Q: The target is a DUF2019 domain-containing protein from Negativicutes: MRALEQILEEFVEACLKQEDSLKRGDSKTGNKQYRIINDIRRDLKANPKYGIEKLIPFLEHSSANVRLNTAFCLIPLLPEQARNVLAIVAAGRGAVAFNAKMTLSEWEKGNLKFD

The starting binder is an antibody Fv: VH: EVQLVESGGGLVQPGGSLRLSCAASGFTFSIFKMNWVRQAPGKGLEWVGEILNNFFGGTTHYAESVKGRFTISRDDSKNSLYLQMNSLKTEDTAVYYCARLLDFPFDDDNEDNYKSPWGQGTTVTVSS VL: DIVMTQTPLSLSVTPGQPASISCKSSQSLLSILGSDELNWVLQKPGQSPQRLIYEASNRDSGVPDRFSGSGSGTDFTLKISRVEAEDVGVYYCMQSRKSRTFGQGTKLEIK

In silico complex, binder last:
Amino acid sequence: MRALEQILEEFVEACLKQEDSLKRGDSKTGNKQYRIINDIRRDLKANPKYGIEKLIPFLEHSSANVRLNTAFCLIPLLPEQARNVLAIVAAGRGAVAFNAKMTLSEWEKGNLKFD
Amino acid sequence: EVQLVESGGGLVQPGGSLRLSCAASGFTFSIFKMNWVRQAPGKGLEWVGEILNNFFGGTTHYAESVKGRFTISRDDSKNSLYLQMNSLKTEDTAVYYCARLLDFPFDDDNEDNYKSPWGQGTTVTVSS
Amino acid sequence: DIVMTQTPLSLSVTPGQPASISCKSSQSLLSILGSDELNWVLQKPGQSPQRLIYEASNRDSGVPDRFSGSGSGTDFTLKISRVEAEDVGVYYCMQSRKSRTFGQGTKLEIK
Repeated sequence: MRALEQILEEFVEACLKQEDSLKRGDSKTGNKQYRIINDIRRDLKANPKYGIEKLIPFLEHSSANVRLNTAFCLIPLLPEQARNVLAIVAAGRGAVAFNAKMTLSEWEKGNLKFD
Repeated sequence: EVQLVESGGGLVQPGGSLRLSCAASGFTFSIFKMNWVRQAPGKGLEWVGEILNNFFGGTTHYAESVKGRFTISRDDSKNSLYLQMNSLKTEDTAVYYCARLLDFPFDDDNEDNYKSPWGQGTTVTVSS
Repeated sequence: DIVMTQTPLSLSVTPGQPASISCKSSQSLLSILGSDELNWVLQKPGQSPQRLIYEASNRDSGVPDRFSGSGSGTDFTLKISRVEAEDVGVYYCMQSRKSRTFGQGTKLEIK
């Protein structure tokens, strides 16, 4: 099992690579980063020493895409905080804001999965 | 110029299979979810399904009438959308359109990202 | 599924006269983002569909201002203030609130 510091660094790196892939139209990279982010979410959720709450500080990260992915991961634990962060990101511009709007829409439709 | 061009339609027997393609150009295809819509002869428009962008891992949703028989996929490196149709029925006879159906505006300076383009359609006929 | 009901299903209009098409949904189309997810789509004879109105009342680029959309929640209206020959075709409302569903269509003809 990896050290927590390494897991958190990998999470931020994946979010930043995902954002870059959207700008470049690189769906292979973007899909890979989505899988990495979800794997980290599952690893933190299942870890007896840690939990998904270790992502909470990233709700205030300087990158909007880090905040977006963090809020997505925390929907089951902190739905009201996650909704508030998503709404702020959604009020911005560009692909990250668009994805925040889509996340809120898919959440309301019951289409998000948190296995 | 934003364009969507469908291909792969044709005549097929009931129970058969057919694969439709949609080539996209003039926009950043990978950002947007994409849709298939069909229109049976002399009838109205019917949504077939959608595929979400890479942020959602390409998750798909389908109309109940096609669920389990149709599969939507995308290849963003080729700016292409696909519809695999299996176990075809005569009631699947229609013109099939690919479309970018925006739920809400994309807020940037590129006017083409506000459009909701449709292709010209490809005809599928399911008949003995 | 959200059922979309259009009235009338057929409309014959003298050029220069107004036209009005009603669309009612079985559920509210107001999203958590604060907008109605209702679109109006026109299919002219022999052509692919094209969107006219999004979010109930916003005209797409290039759509003449004689077209206007209004309504909220479950009741929506498309109005054409002065019908022209180029306006013939079938008009559909489409909701995008839950999956997507179209109204039955309203065929507009010139008389």

How does it sit?

A: Structures and binding effects here are all computed, not measured. Binder residues are marked HC (heavy chain) or LC (light chain) and numbered sequentially along each; unmarked residues are the target's.

The site is mostly helical. In CDR-H2, HC F55 rests against Q18, L68 and N99, and HC F56 against M102 and T103. In CDR-H3, HC F104 and HC F106 share F98. LC I32 and LC L33 cover L104, while LC R97 pairs with E108.

Q: How is binding affected in the first trial, HC D103L + LC K98W?

A: Very negatively, by prediction. In CDR-H3, HC D103 gives up a salt bridge to K109, and leucine only grazes it. LC W98 gains contact with K109, but the pose shifts, and HC N53 and HC F55 lose N99. Either mutation could be responsible.

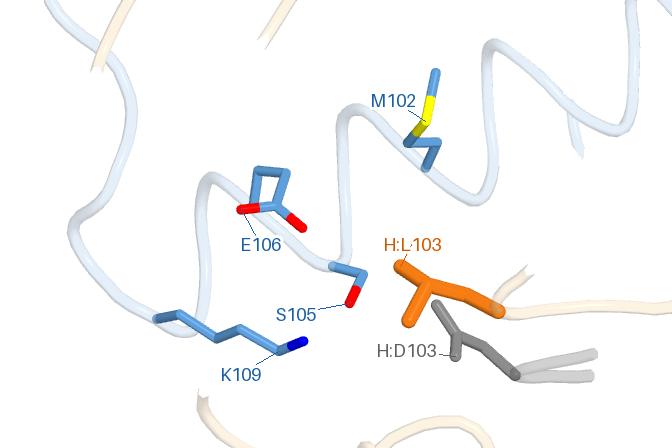
HC D103L near S105, E106 and K109, with the old side chain gray, the new one orange and target residues blue. Only one of the repeated predictions is pictured each time, with dashes for its possible hydrogen bonds; a bond that most other predictions lack is treated as absent in the text.

Q: With HC F56P + LC I32L, would the binder hold on more firmly?

A: No, less firmly, as modelled. HC P56 trades M102 and T103 for F72, E106 and L112. In CDR-L1, LC L32 loses L104 and the backbone hydrogen bond to E108. The new contacts apparently fail to compensate.

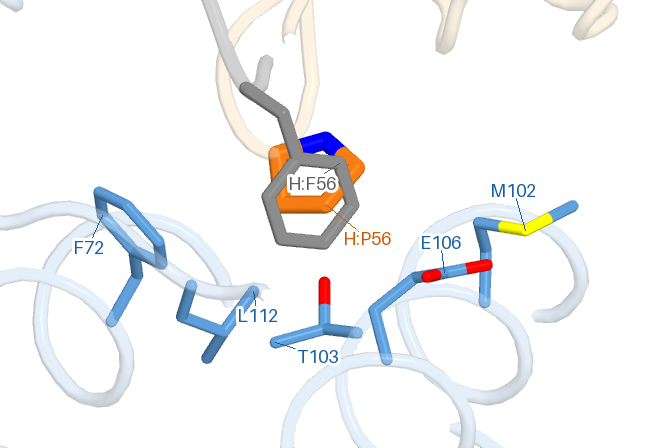
HC F56P among F72, M102, T103, E106 and L112, with the old binder laid onto the new pose.

Q: Tighter or looser binding after HC F55W + HC D109E?

A: Looser, the predictions say. HC W55 leaves Q18, L68 and N99 for N69 and a hydrogen bond to T103, perhaps because tryptophan is too large for the original spot. HC E109 keeps its charge but loses the salt bridge to R93.

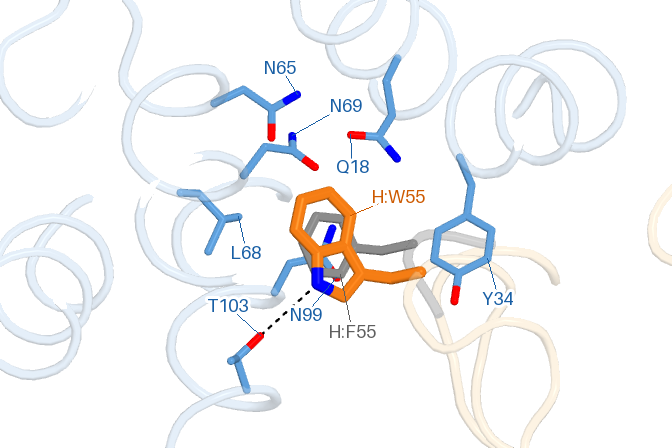
HC F55W beside Q18, L68, N69, N99 and T103.

Q: Does binding get worse or better with HC L52Y + HC F104Y?

A: Worse, according to the model. HC Y52 adds a hydrogen bond to E106. HC Y104 keeps M102 but exchanges F98 and K101 for S105, suggesting that even an added hydroxyl can disturb this ring's fit.

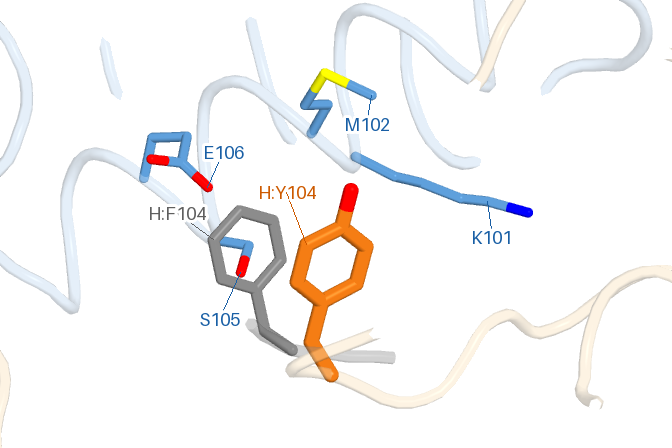
HC F104Y near K101, M102 and S105, with the old binder laid onto the new pose.

Q: Does HC I31L + LC S96G reduce affinity?

A: No, predicted affinity increases, and this becomes the parent sequence. In CDR-H1, HC L31 settles against L22, which isoleucine only brushes. In CDR-L3, LC G96 makes a backbone hydrogen bond to K109, possibly helped by glycine's flexibility. HC L102 also gains F98, and LC I32 gains R83. Neither mutation can take sole credit.

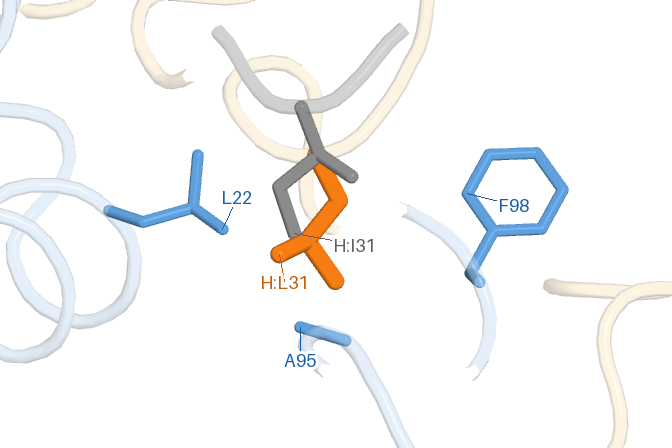
HC I31L beside L22, A95 and F98.

Q: How is binding affected by LC E37D + LC R97K?

A: It isn't much, in the prediction, so the parent sequence stays. LC D37 loses a glancing contact with S105, and LC K97 lacks arginine's salt bridge to E108. That bridge may be dispensable, although HC F56 gaining F72 could mask a cost.

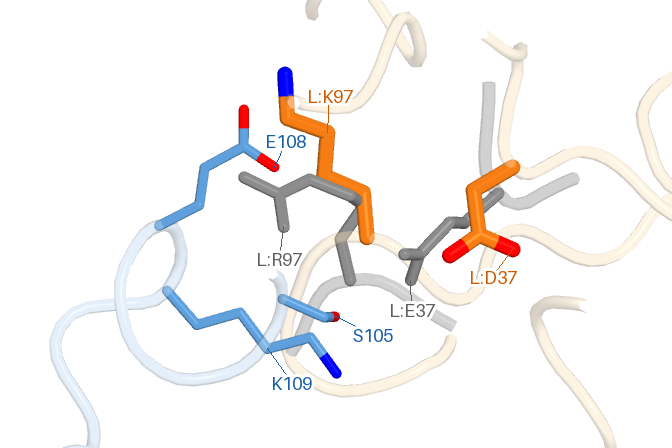
LC E37D + LC R97K near S105, E108 and K109.

Q: Would HC F56L + LC E37R give a firmer hold?

A: No, the modelled hold is about the same, and neither is kept. HC L56 retains M102 but loses T103, while LC R37 makes no lasting contact. A smaller hydrophobic side chain seems tolerable in place of HC F56.

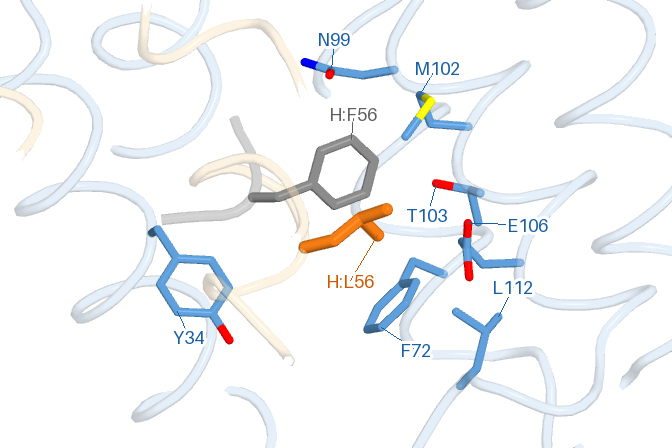
HC F56L near F72, M102 and T103.

Q: Tighter or looser after HC G57V + HC F104E?

A: Far looser, as computed. HC V57 gains packing against Y34, but HC E104 replaces contacts with F98, K101 and M102 by a hydrogen bond to S105. A carboxylate is costly to strip of water and probably suits this largely nonpolar patch poorly.

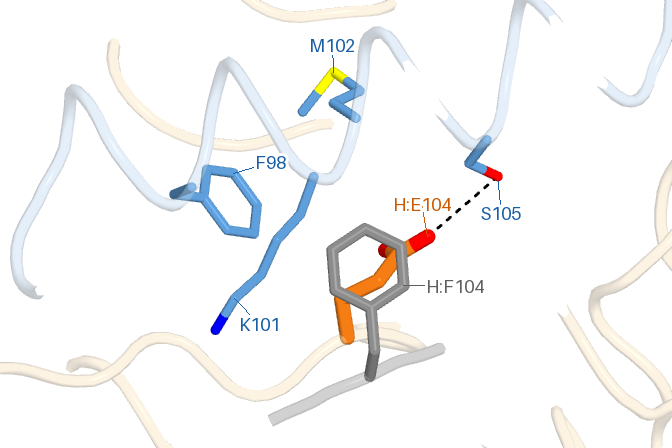
HC F104E among F98, K101, M102 and S105.

Q: Is binding worse or better with HC L31M + HC F56Y?

A: Worse is the prediction. HC M31 adds A95 and F98, while HC Y56 packs more widely and hydrogen-bonds to T103 and the N99 backbone. However, the pose shifts: HC F55 loses Q18 and L68, and HC N53 loses its hydrogen bond to N99. Those losses may outweigh the local gains.

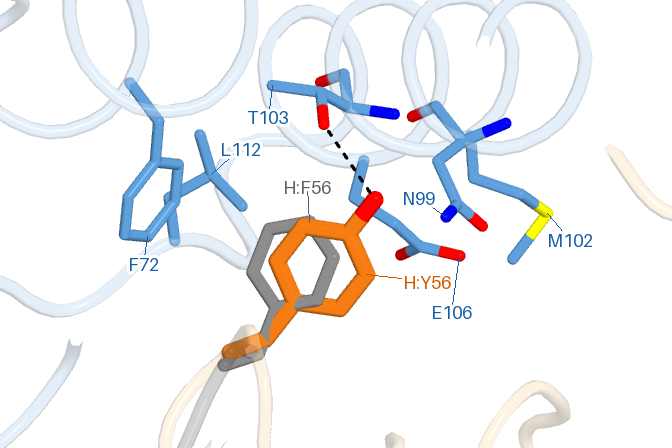
HC F56Y among F72, N99, M102 and T103, with the old binder laid onto the new pose.

Q: Does HC F104M + LC I32Y reduce affinity?

A: Yes, affinity is expected to decrease. LC Y32 preserves isoleucine's contacts. HC M104 keeps K101 and M102 and adds S105, but loses F98, as does HC F32. Lost aromatic packing is a plausible cause.

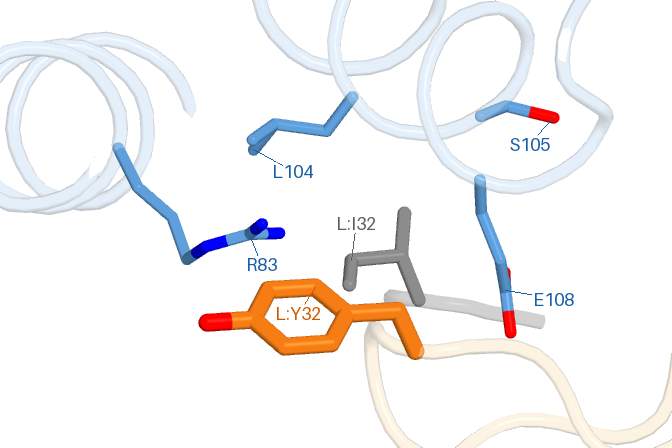
LC I32Y beside R83, L104 and E108.

Q: How does HC F106G + LC R97Y affect binding?

A: Very negatively, in the model. HC F106 covers G94, A95 and F98, whereas glycine scarcely reaches F98. LC Y97 replaces the E108 salt bridge with a hydrogen bond. Since the LC R97K trial tolerates losing that bridge, the missing phenyl ring is the likelier cause.

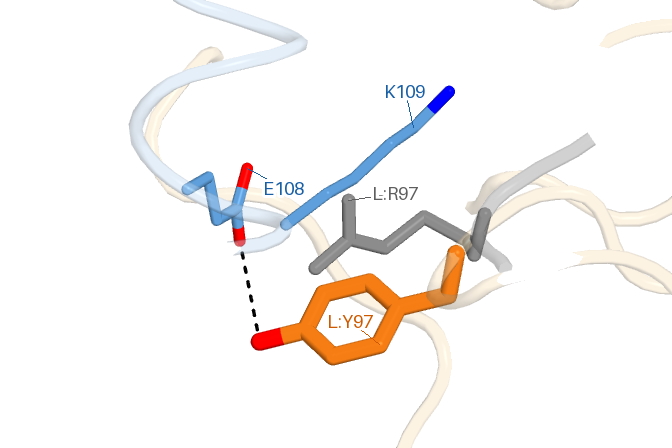
LC R97Y beside E108 and K109.

Q: Would the binder hold more firmly with HC F32V + HC F104M?

A: No, less firmly, by prediction. Both phenylalanines touch F98 in the parent sequence. Afterwards, HC V32 has no stable contact and HC M104 retains only K101, again suggesting that covering F98 matters.

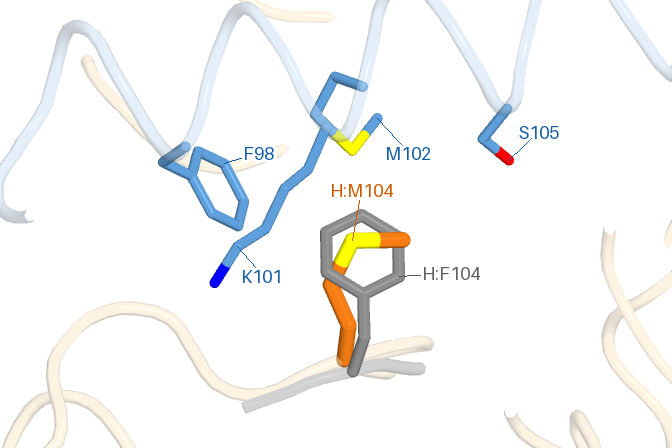
HC F104M near F98, K101, M102 and S105.

Q: Tighter or looser after HC K33E + HC F55V?

A: Much looser, as modelled. In CDR-H1, HC E33 swaps one like-charge neighbour, K109, for another, E106. The short HC V55 keeps N99 but loses Q18, L68 and N69. Repulsion and lost packing may both contribute.

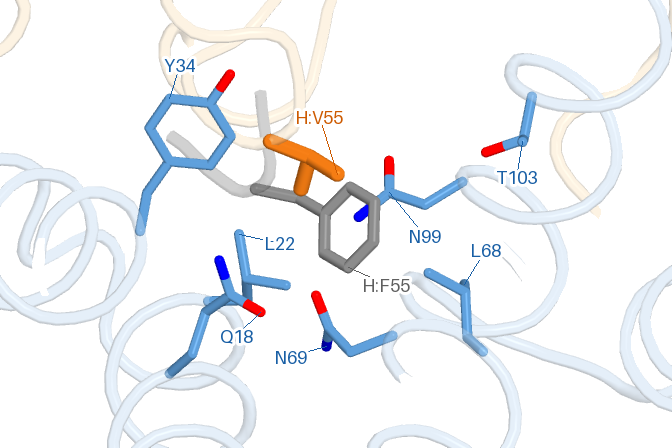
HC F55V among Q18, L68, N69 and N99.

Q: Does binding get worse or better with HC K33A + HC Y114Q?

A: Better, the model predicts, and both join the parent sequence. HC A33 gives up M102 but removes a positive charge near K109 without putting a negative one near E106, which plausibly eases repulsion. Elsewhere, HC D107 gains a salt bridge to K101. Neither HC Y114 nor HC Q114 steadily touches the target, so contacts cannot explain any contribution there.

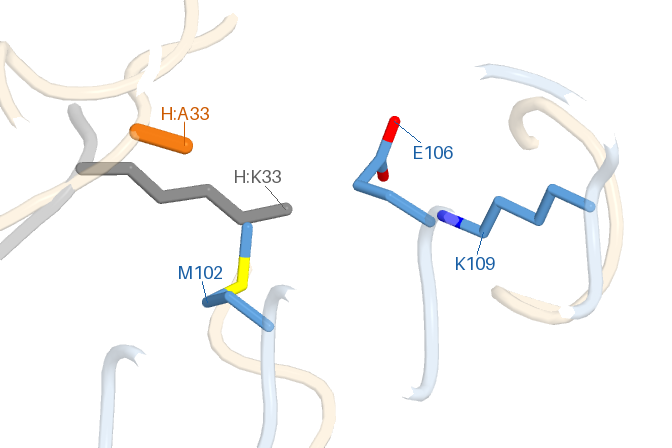
HC K33A near M102, E106 and K109.

Q: Does HC G58Y + HC D107N reduce affinity?

A: No, computed affinity rises, and both are carried forward. In CDR-H2, HC Y58 packs against and hydrogen-bonds to N31, where glycine makes no lasting contact; HC N54 also bonds to N31. HC N107 loses the K101 salt bridge but keeps its backbone bond to G94 and adds hydrogen bonds to R93 and the G92 backbone. Unlike aspartate, asparagine can donate side-chain hydrogen bonds, which may suit this loop. Either mutation could drive the gain.

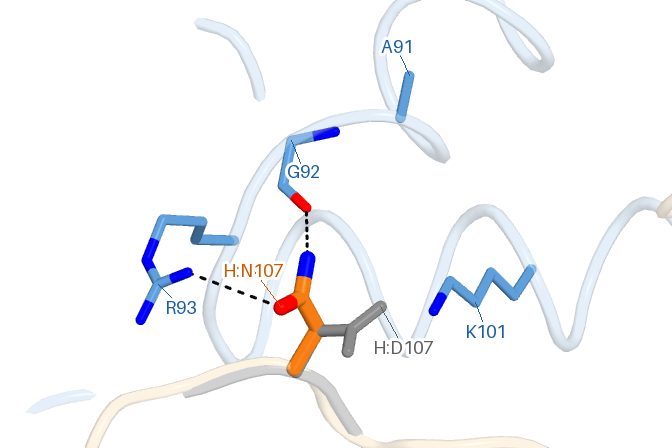
HC D107N beside G92, R93 and K101.

Q: How is binding affected by HC F55P + LC L33I?

A: Negatively, in the prediction. LC I33 still touches K101 and L104. HC P55 keeps only N99, losing Q18, L68, N69 and F72, and HC N53 loses its hydrogen bond to N99. Proline probably lacks the reach and may constrain the loop.

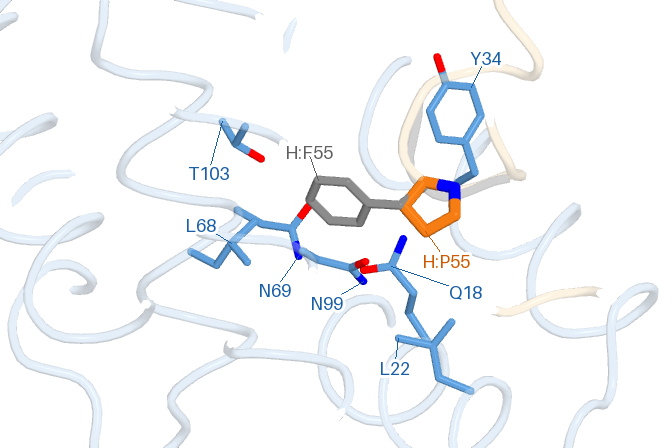
HC F55P among Q18, L68, N69 and N99.

Q: Which design is best overall?

A: The one carrying HC I31L + HC K33A + HC G58Y + HC D107N + HC Y114Q + LC S96G. Its interface is confidently modelled, and it is predicted to bind far better than the start: VH: EVQLVESGGGLVQPGGSLRLSCAASGFTFSLFAMNWVRQAPGKGLEWVGEILNNFFGYTTHYAESVKGRFTISRDDSKNSLYLQMNSLKTEDTAVYYCARLLDFPFNDDNEDNQKSPWGQGTTVTVSS VL: DIVMTQTPLSLSVTPGQPASISCKSSQSLLSILGSDELNWVLQKPGQSPQRLIYEASNRDSGVPDRFSGSGSGTDFTLKISRVEAEDVGVYYCMQGRKSRTFGQGTKLEIK

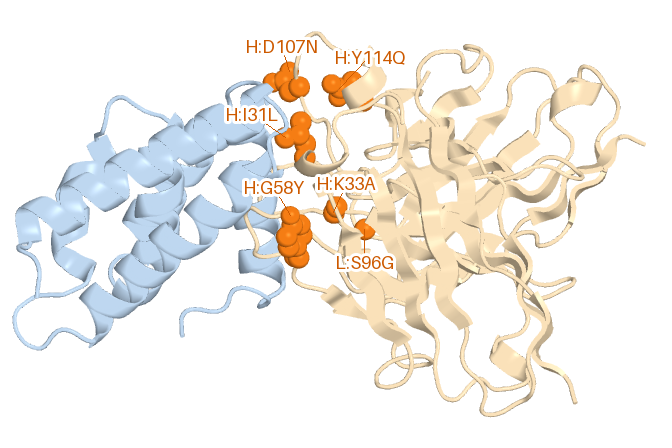
The final complex, with the target pale blue, the binder pale orange and side chains that differ from the start as orange spheres.

Q: What does this target want from a binder?

A: With mutations always paired, single-position lessons are inferences. The predictions favor keeping three phenylalanines: HC F55 against Q18, L68 and N99, HC F104 against F98, K101 and M102, and HC F106 over G94, A95 and F98. Every trial replacing one fares worse, even with another aromatic. HC F56 seems to tolerate leucine, and LC R97 lysine.

Around that core, they favor hydrophobic HC L31 against L22, small neutral HC A33, and hydrogen bonds from HC Y58 to N31, HC N107 to the G92–G94 loop, and the LC G96 backbone to K109. They disfavor either charge at HC position 33, uncovering F98, and extra contacts that come with dislodging HC N53 and HC F55.